Side-chain swaps in a minibinder against a Chryseobacterium Knr4/Smi1-like domain-containing protein

Target sequence: MDITILKSYNANKNSLERHRLRNPEGMSLTEIQELEMALNGGNLFPKAFREYLYIGGKYNALGFNTGLGDFKGMDTYYKKKVKARGLRIDRPYLIIDSFEGYICMFIYLDEGDNPTVWFCSIDEDYDSEDGKSIWKVPEPNFSALVDDLVNKALKGLTPW

Starting binder, 82 residues: GPTIEFRDPDGDVVATGDVTELERTEDGFEATATIDFEDVSFDADVAVVGPFVNIIPRDRDARQDAYELLVEYQVTAELVDQ

Modelled complex:
């Protein structure tokens, strides 16, 4: 796979073990396609997210909590809780991180190659400071979030 | 009561949980447990769906311990009944 969006992650992937447990371990293209079949009806994920999975989908070294890279279980869990809370997300979306347990991160699957990243709270006690259940991650898009996490990993800083 | 074993990818138990509330599901379970990890003990909500594990400590001071288990150790979690 040609890496064209997550250039910093790709360039530094062999240096992250300096401050993280180990360097990233990626998924094969076949494993990525299996997830696309299961979670996106066989359509490709956004290119930046495909690159992320290829570089570190099994172990990311960035601080994302993906449970040994089992996106299916995470997606099942959070989508059930989103529905149970009565939240309505009417666009196709993918859960990408179990941020602090009662907050997850997700991307919309209809925003092209480098989507915006969103928080979603599954418990109203964990809503944003201004009372939102869904709000933007501070970084402008997925690659910007990954670039920030790579920089933090290289410097030995906590990812959050 | 039942306990939870948290195992690293090599299969070694790195933490345990004493369950106080439990709901079993087809793909896993949801529980409230007291987790013992290294020199610390903390209460948490635990959810398992297949190999996916979520640990949500009740005390914000235990967030780093939960992060270490989930992200650094990459634990799986299994119930050990009786």
């Amino acid at each position: 796979m040609d890496i064209t969006i997550l250039k910093s992650y790709n360039a530094n992937k062999n240096s992250l073990e300096r401050h993280r447990l180990r360097n990233p371990e990626g998924m094969s293209l076949t494993e990525i396609q299996e997830l696309e079949m299961a979670l996106n009806g066989g359509n490709l994920f956004p290119k930046a997210f495909r690159e992320y999975l290829y570089i570190g989908g099994k172990y990311n070294a960035l601080g994302f909590n993906t449970g040994l890279g089992d996106f299916k279980g995470m997606d099942t869990y959070y989508k059930k809780k989103v529905k149970a809370r009565g939240l309505r997300i009417d666009r196709p979306y993918l859960i990408i991180d179990s941020f602090e347990g009662y907050i997850c991160m997700f991307i919309y699957l209809d925003e092209g190659d480098n989507p915006t990243v969103w928080f979603c709270s599954i418990d109203e006690d964990y809503d944003s400071e201004d009372g939102k259940s869904i709000w933007k991650v501070p970084e402008p898009n997925f690659s910007a979030l990954v670039d920030d996490l790579v920089n933090k990993a290289l410097k030995g800083l906590t990812p959050w | 009561g039942p306990t939870i074993e948290f195992r690293d990818p090599d299969g070694d138990v790195v933490a345990t949980g004493d369950v106080t509330e439990l709901e079993r599901t087809e793909d896993g379970f949801e529980a409230t447990a007291t987790i013992d990890f290294e020199d610390v003990s903390f209460d948490a909500d635990v959810a398992v769906v297949g190999p996916f594990v979520n640990i949500i400590p009740r005390d914000r001071d235990a967030r780093q311990d939960a992060y270490e288990l989930l992200v650094e150790y990459q634990v799986t979690a299994e119930l050990v009944d009786q």

The site centres on the target's helical residues G73, M74, Y77 and Y78, with S98, G101 and Y102 nearby. Binder strands 4 and 5 cover this patch, while binder helix 1 meets target loops around G63, N65 and P159. All structures and effects on binding are computed, not measured. Each variant carries one swap in the parent, the best binder so far.

1. F52M, in strand 5, is predicted to destabilize the complex greatly. The phenylalanine lies against target G73, M74, Y77 and S98, whereas methionine keeps only M74 and Y77. A flexible chain probably fills this space less well than a broad ring.

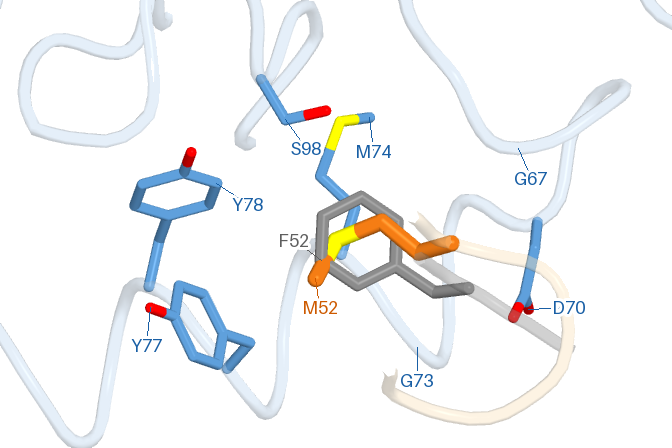
F52M among target G67, D70, G73, M74, Y77, Y78 and S98, with the old side chain gray, the new one orange and target residues blue. These views use one predicted model apiece and draw its polar contacts as dashes; the text goes by what most predictions agree on, which may be fewer bonds.

2. D45L, in strand 4, is far inferior by the score. The aspartate hydrogen-bonds to target Y102, but the leucine variant cannot be placed reliably on the target. Loss of a polar group may be the cause, though no contacts are available to confirm it.

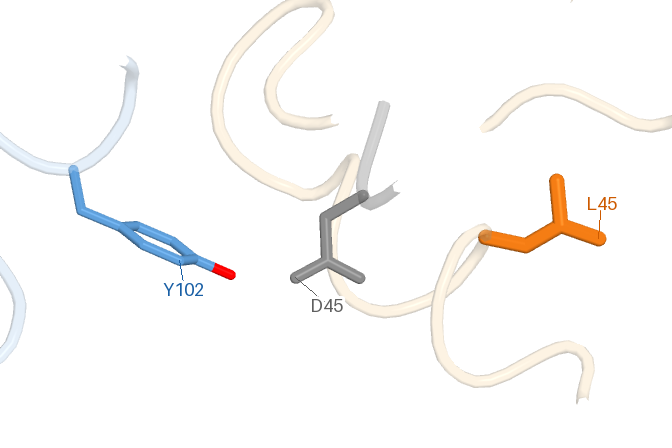
D45L beside target Y102, with the variant laid onto the parent's pose.

3. D45T is predicted to stabilize the complex and becomes the parent. Threonine only grazes target Y102, so the aspartate's hydrogen bond appears dispensable. The contacts do not explain the gain, but threonine favors strands and, unlike leucine, stays small and polar.

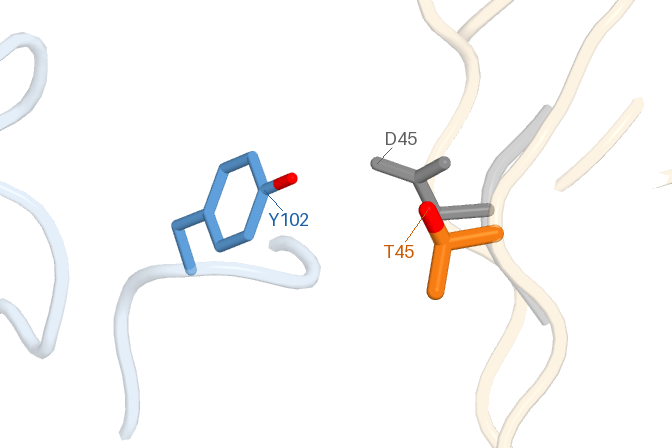
D45T beside target Y102.

4. N54A, in strand 5, strongly destabilizes the predicted complex. The asparagine hydrogen-bonds to target Y78 and the backbone of target G101, while alanine makes no lasting contact. The amide, both donor and acceptor, seems to anchor the strand to two parts of the site. Binder E72 and Y73 also lose target R20.

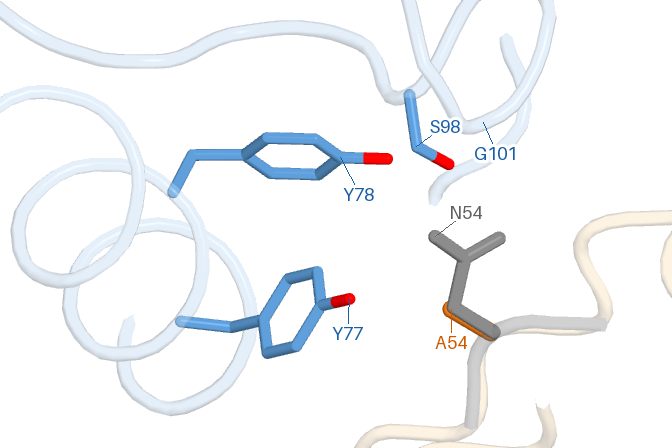
N54A with target Y77, Y78, S98 and G101.

5. A47S, in strand 4, is inferior to the parent by the score. Both side chains rest against target Y77, and the variant adds contacts elsewhere, including a hydrogen bond from binder N54 to that tyrosine. The contacts leave the decline unexplained.

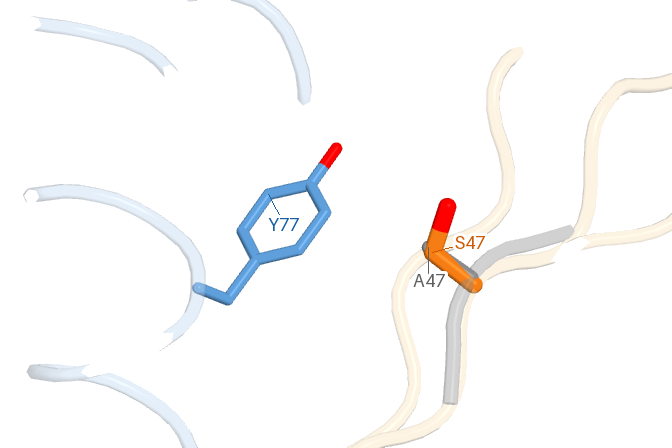
A47S next to target Y77.

6. With F52N, the complex is predicted to be much less stable. Asparagine hydrogen-bonds to the target backbone at S98 and G101 but gives up the ring's contacts with target G73, M74 and Y77. The binder shifts, and its E30 loses a salt bridge to target K81. As with methionine, the missing aromatic surface is the likely cause.

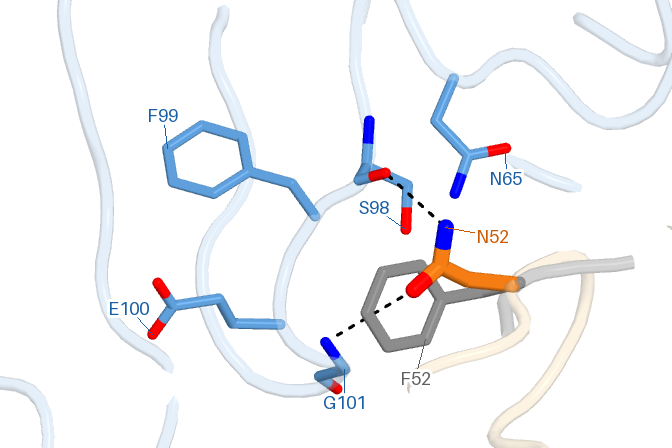
F52N near target N65, S98, F99, E100 and G101, with the parent laid onto the new pose.

7. I56P, in strand 5, is predicted to destabilize the complex. Proline meets target G101 and Y102 as isoleucine does, but binder E72 and Y73 lose their hold on target R20. Lacking a backbone NH, proline may disturb the strand even while local contacts survive.

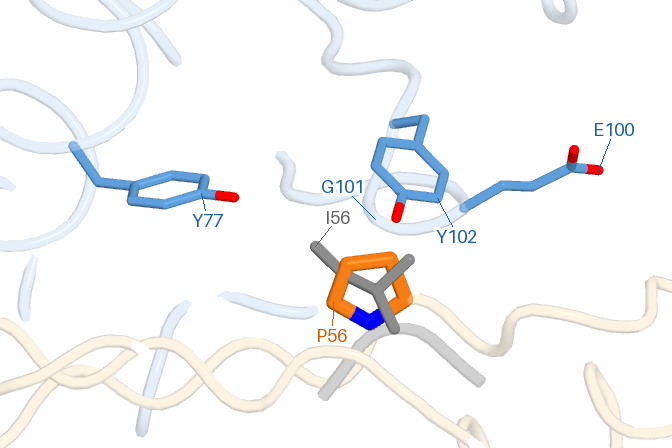
I56P with target Y77, E100, G101 and Y102.

8. P51N, in the loop between strands 4 and 5, is superior by the score and joins D45T in the parent. Asparagine keeps proline's contact with target D70, adds a backbone hydrogen bond to it and reaches target G67. Freeing the backbone NH plausibly helps. Elsewhere, binder F52 gains target Y78 and binder D10 pairs with target R22, although helix 1 sheds some packing.

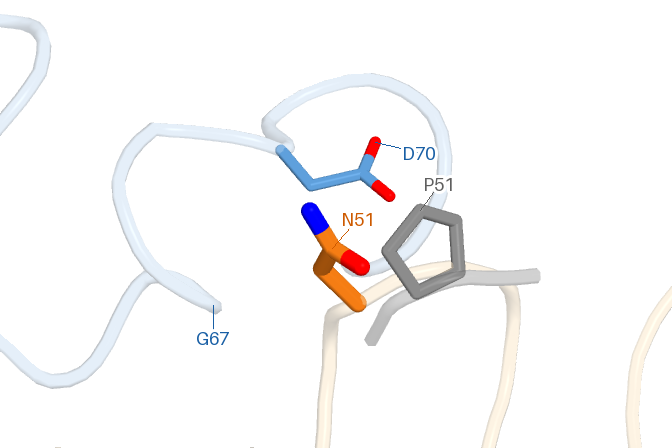
P51N beside target G67 and D70.

9. E72P, in helix 1, leaves predicted stability about the same and is not kept. The glutamate only brushes target R20, L21, Y59 and T158. The proline variant forms a backbone hydrogen bond with target Y59, perhaps offset by the loss of one between binder Y73 and target R20.

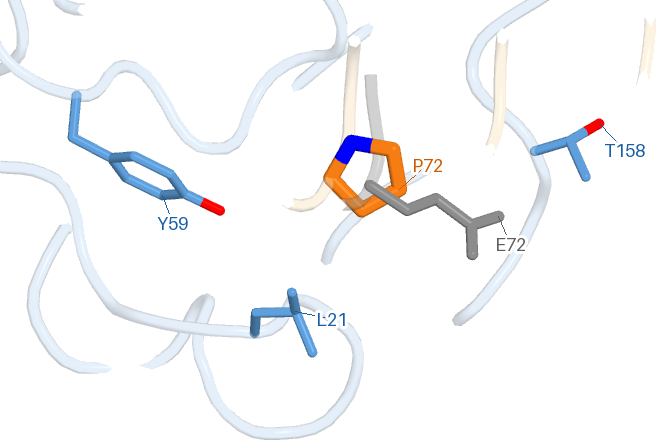
E72P with target L21, Y59 and T158.

10. L70K, also in helix 1, is level with the parent by the score, so leucine stays. Both residues skim target N65, and lysine also approaches target E100 and G101. It forms no salt bridge, which may be why the added charge brings nothing.

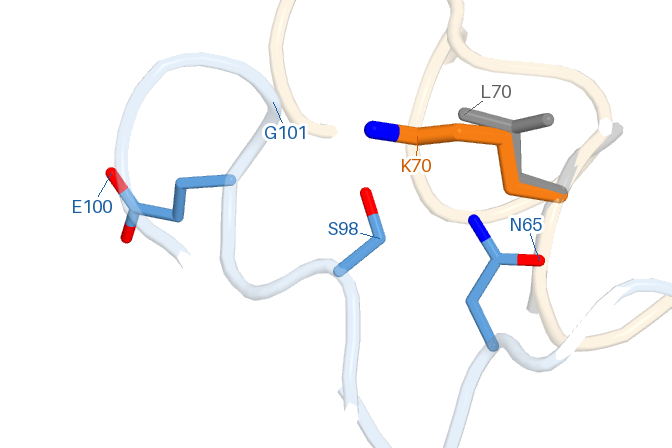
L70K near target N65, S98, E100 and G101.

11. The loop swap P9R is predicted to be neutral and is set aside. Proline's contact with target L68 gives way to packing against target Y59 and a salt bridge with target E25. The arginine also comes close to target R22, so repulsion may cancel the attraction.

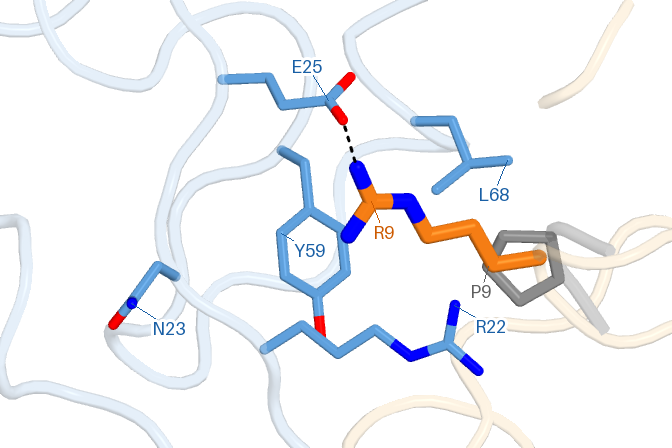
P9R among target R22, N23, E25, Y59 and L68.

12. T76I, in strand 6, is neither superior nor inferior by the score, and the parent stands. Either residue makes only glancing contact with target L68, probably too little for extra hydrophobicity to matter.

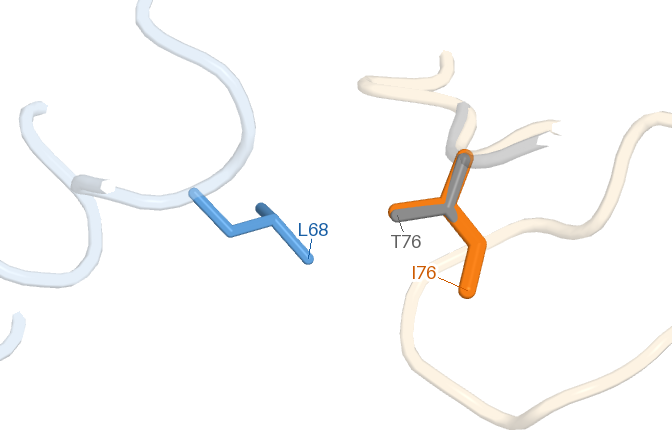
T76I near target L68.

13. V71N, in helix 1, has no clear effect on predicted stability and is not carried forward. Valine's packing against target G63 is replaced by hydrogen bonds to the target backbone at G63 and S98. These may only repay the cost of stripping water from the amide.

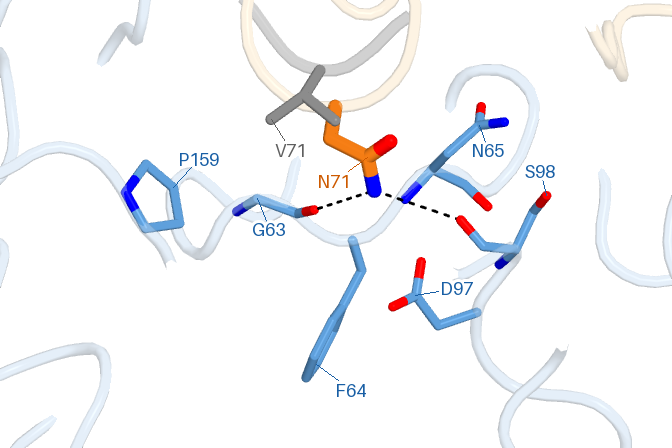
V71N with target G63, F64, N65, D97, S98 and P159.

14. E72V roughly matches the parent by the score and does not replace it. Valine sits against target R20, where glutamate's contact is marginal, but binder E38 loses its salt bridge to that arginine. The exchange appears to be even.

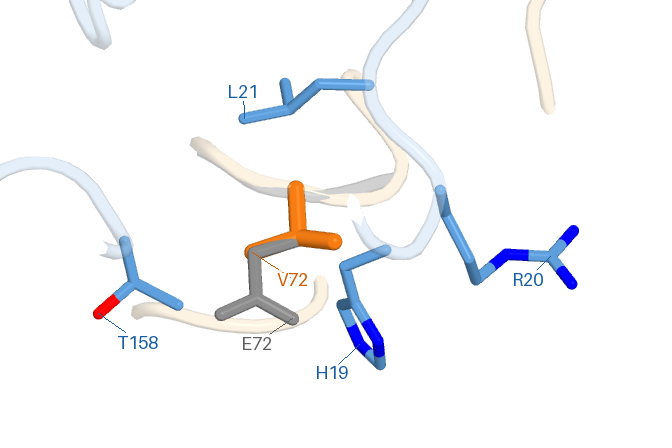
E72V near target H19, R20, L21 and T158.

15. A47S, now on the parent carrying P51N, is predicted to stabilize the complex and is kept. Serine again lies against target Y77 as alanine does, and binder V53 loses a backbone hydrogen bond to target N65, so the contacts do not account for the gain. Only P51N separates this variant from variant 5, suggesting that the swap's effect depends on the nearby loop.

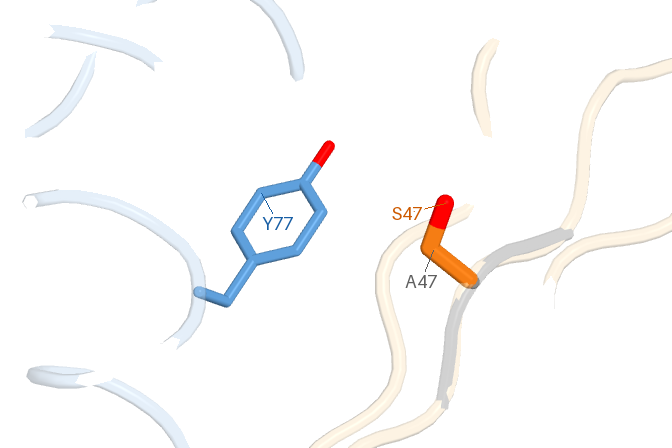
A47S beside target Y77.

16. E72W leaves the modelled complex about as stable as before and is not adopted. In this parent, glutamate forms a salt bridge with target R20, whereas tryptophan spreads across target R18 to L21, T158 and P159. Losses elsewhere may balance the broader contact, including the bonds from binder E38 to target R20 and from binder N54 to target Y78.

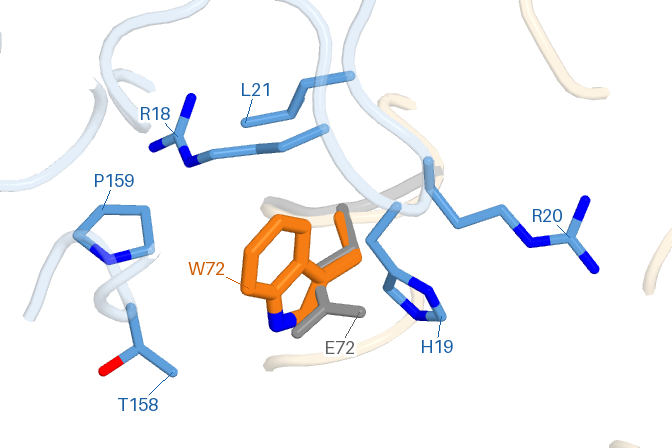
E72W among target R18, H19, R20, L21, T158 and P159.

The best design, D45T/A47S/P51N, is far superior to the start by the score, and its interface is predicted with confidence.

Final sequence: GPTIEFRDPDGDVVATGDVTELERTEDGFEATATIDFEDVSFDATVSVVGNFVNIIPRDRDARQDAYELLVEYQVTAELVDQ

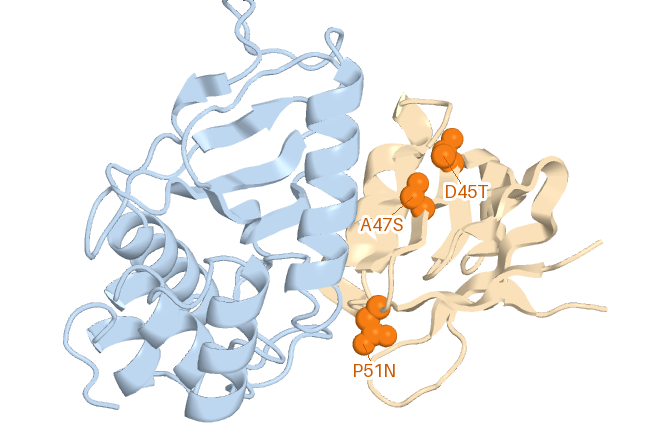
The final complex, with the target pale blue, the binder pale orange and the side chains of D45T/A47S/P51N as orange spheres.

The predictions favor a binder anchored by strand 5. This calls for an aromatic ring at 52 against target G73, M74, Y77 and Y78, an amide at 54 linking target Y78 to the G101 backbone, and a strand-compatible hydrophobic residue at 56 against target G101 and Y102. Around this core they favor small polar residues: threonine at 45, asparagine at 51 beside target D70 and, with that asparagine present, serine at 47. In the final model, binder D10, E30 and E38 also pair with target R22, K81 and R20, respectively, though no swap tests them.

The changes to avoid are removing the ring at binder position 52 or the amide at 54, and placing leucine at 45 or proline at 56. Binder positions 9, 70, 71, 72 and 76 tolerate the swaps tried, but new contacts there bring no predicted gain in binding.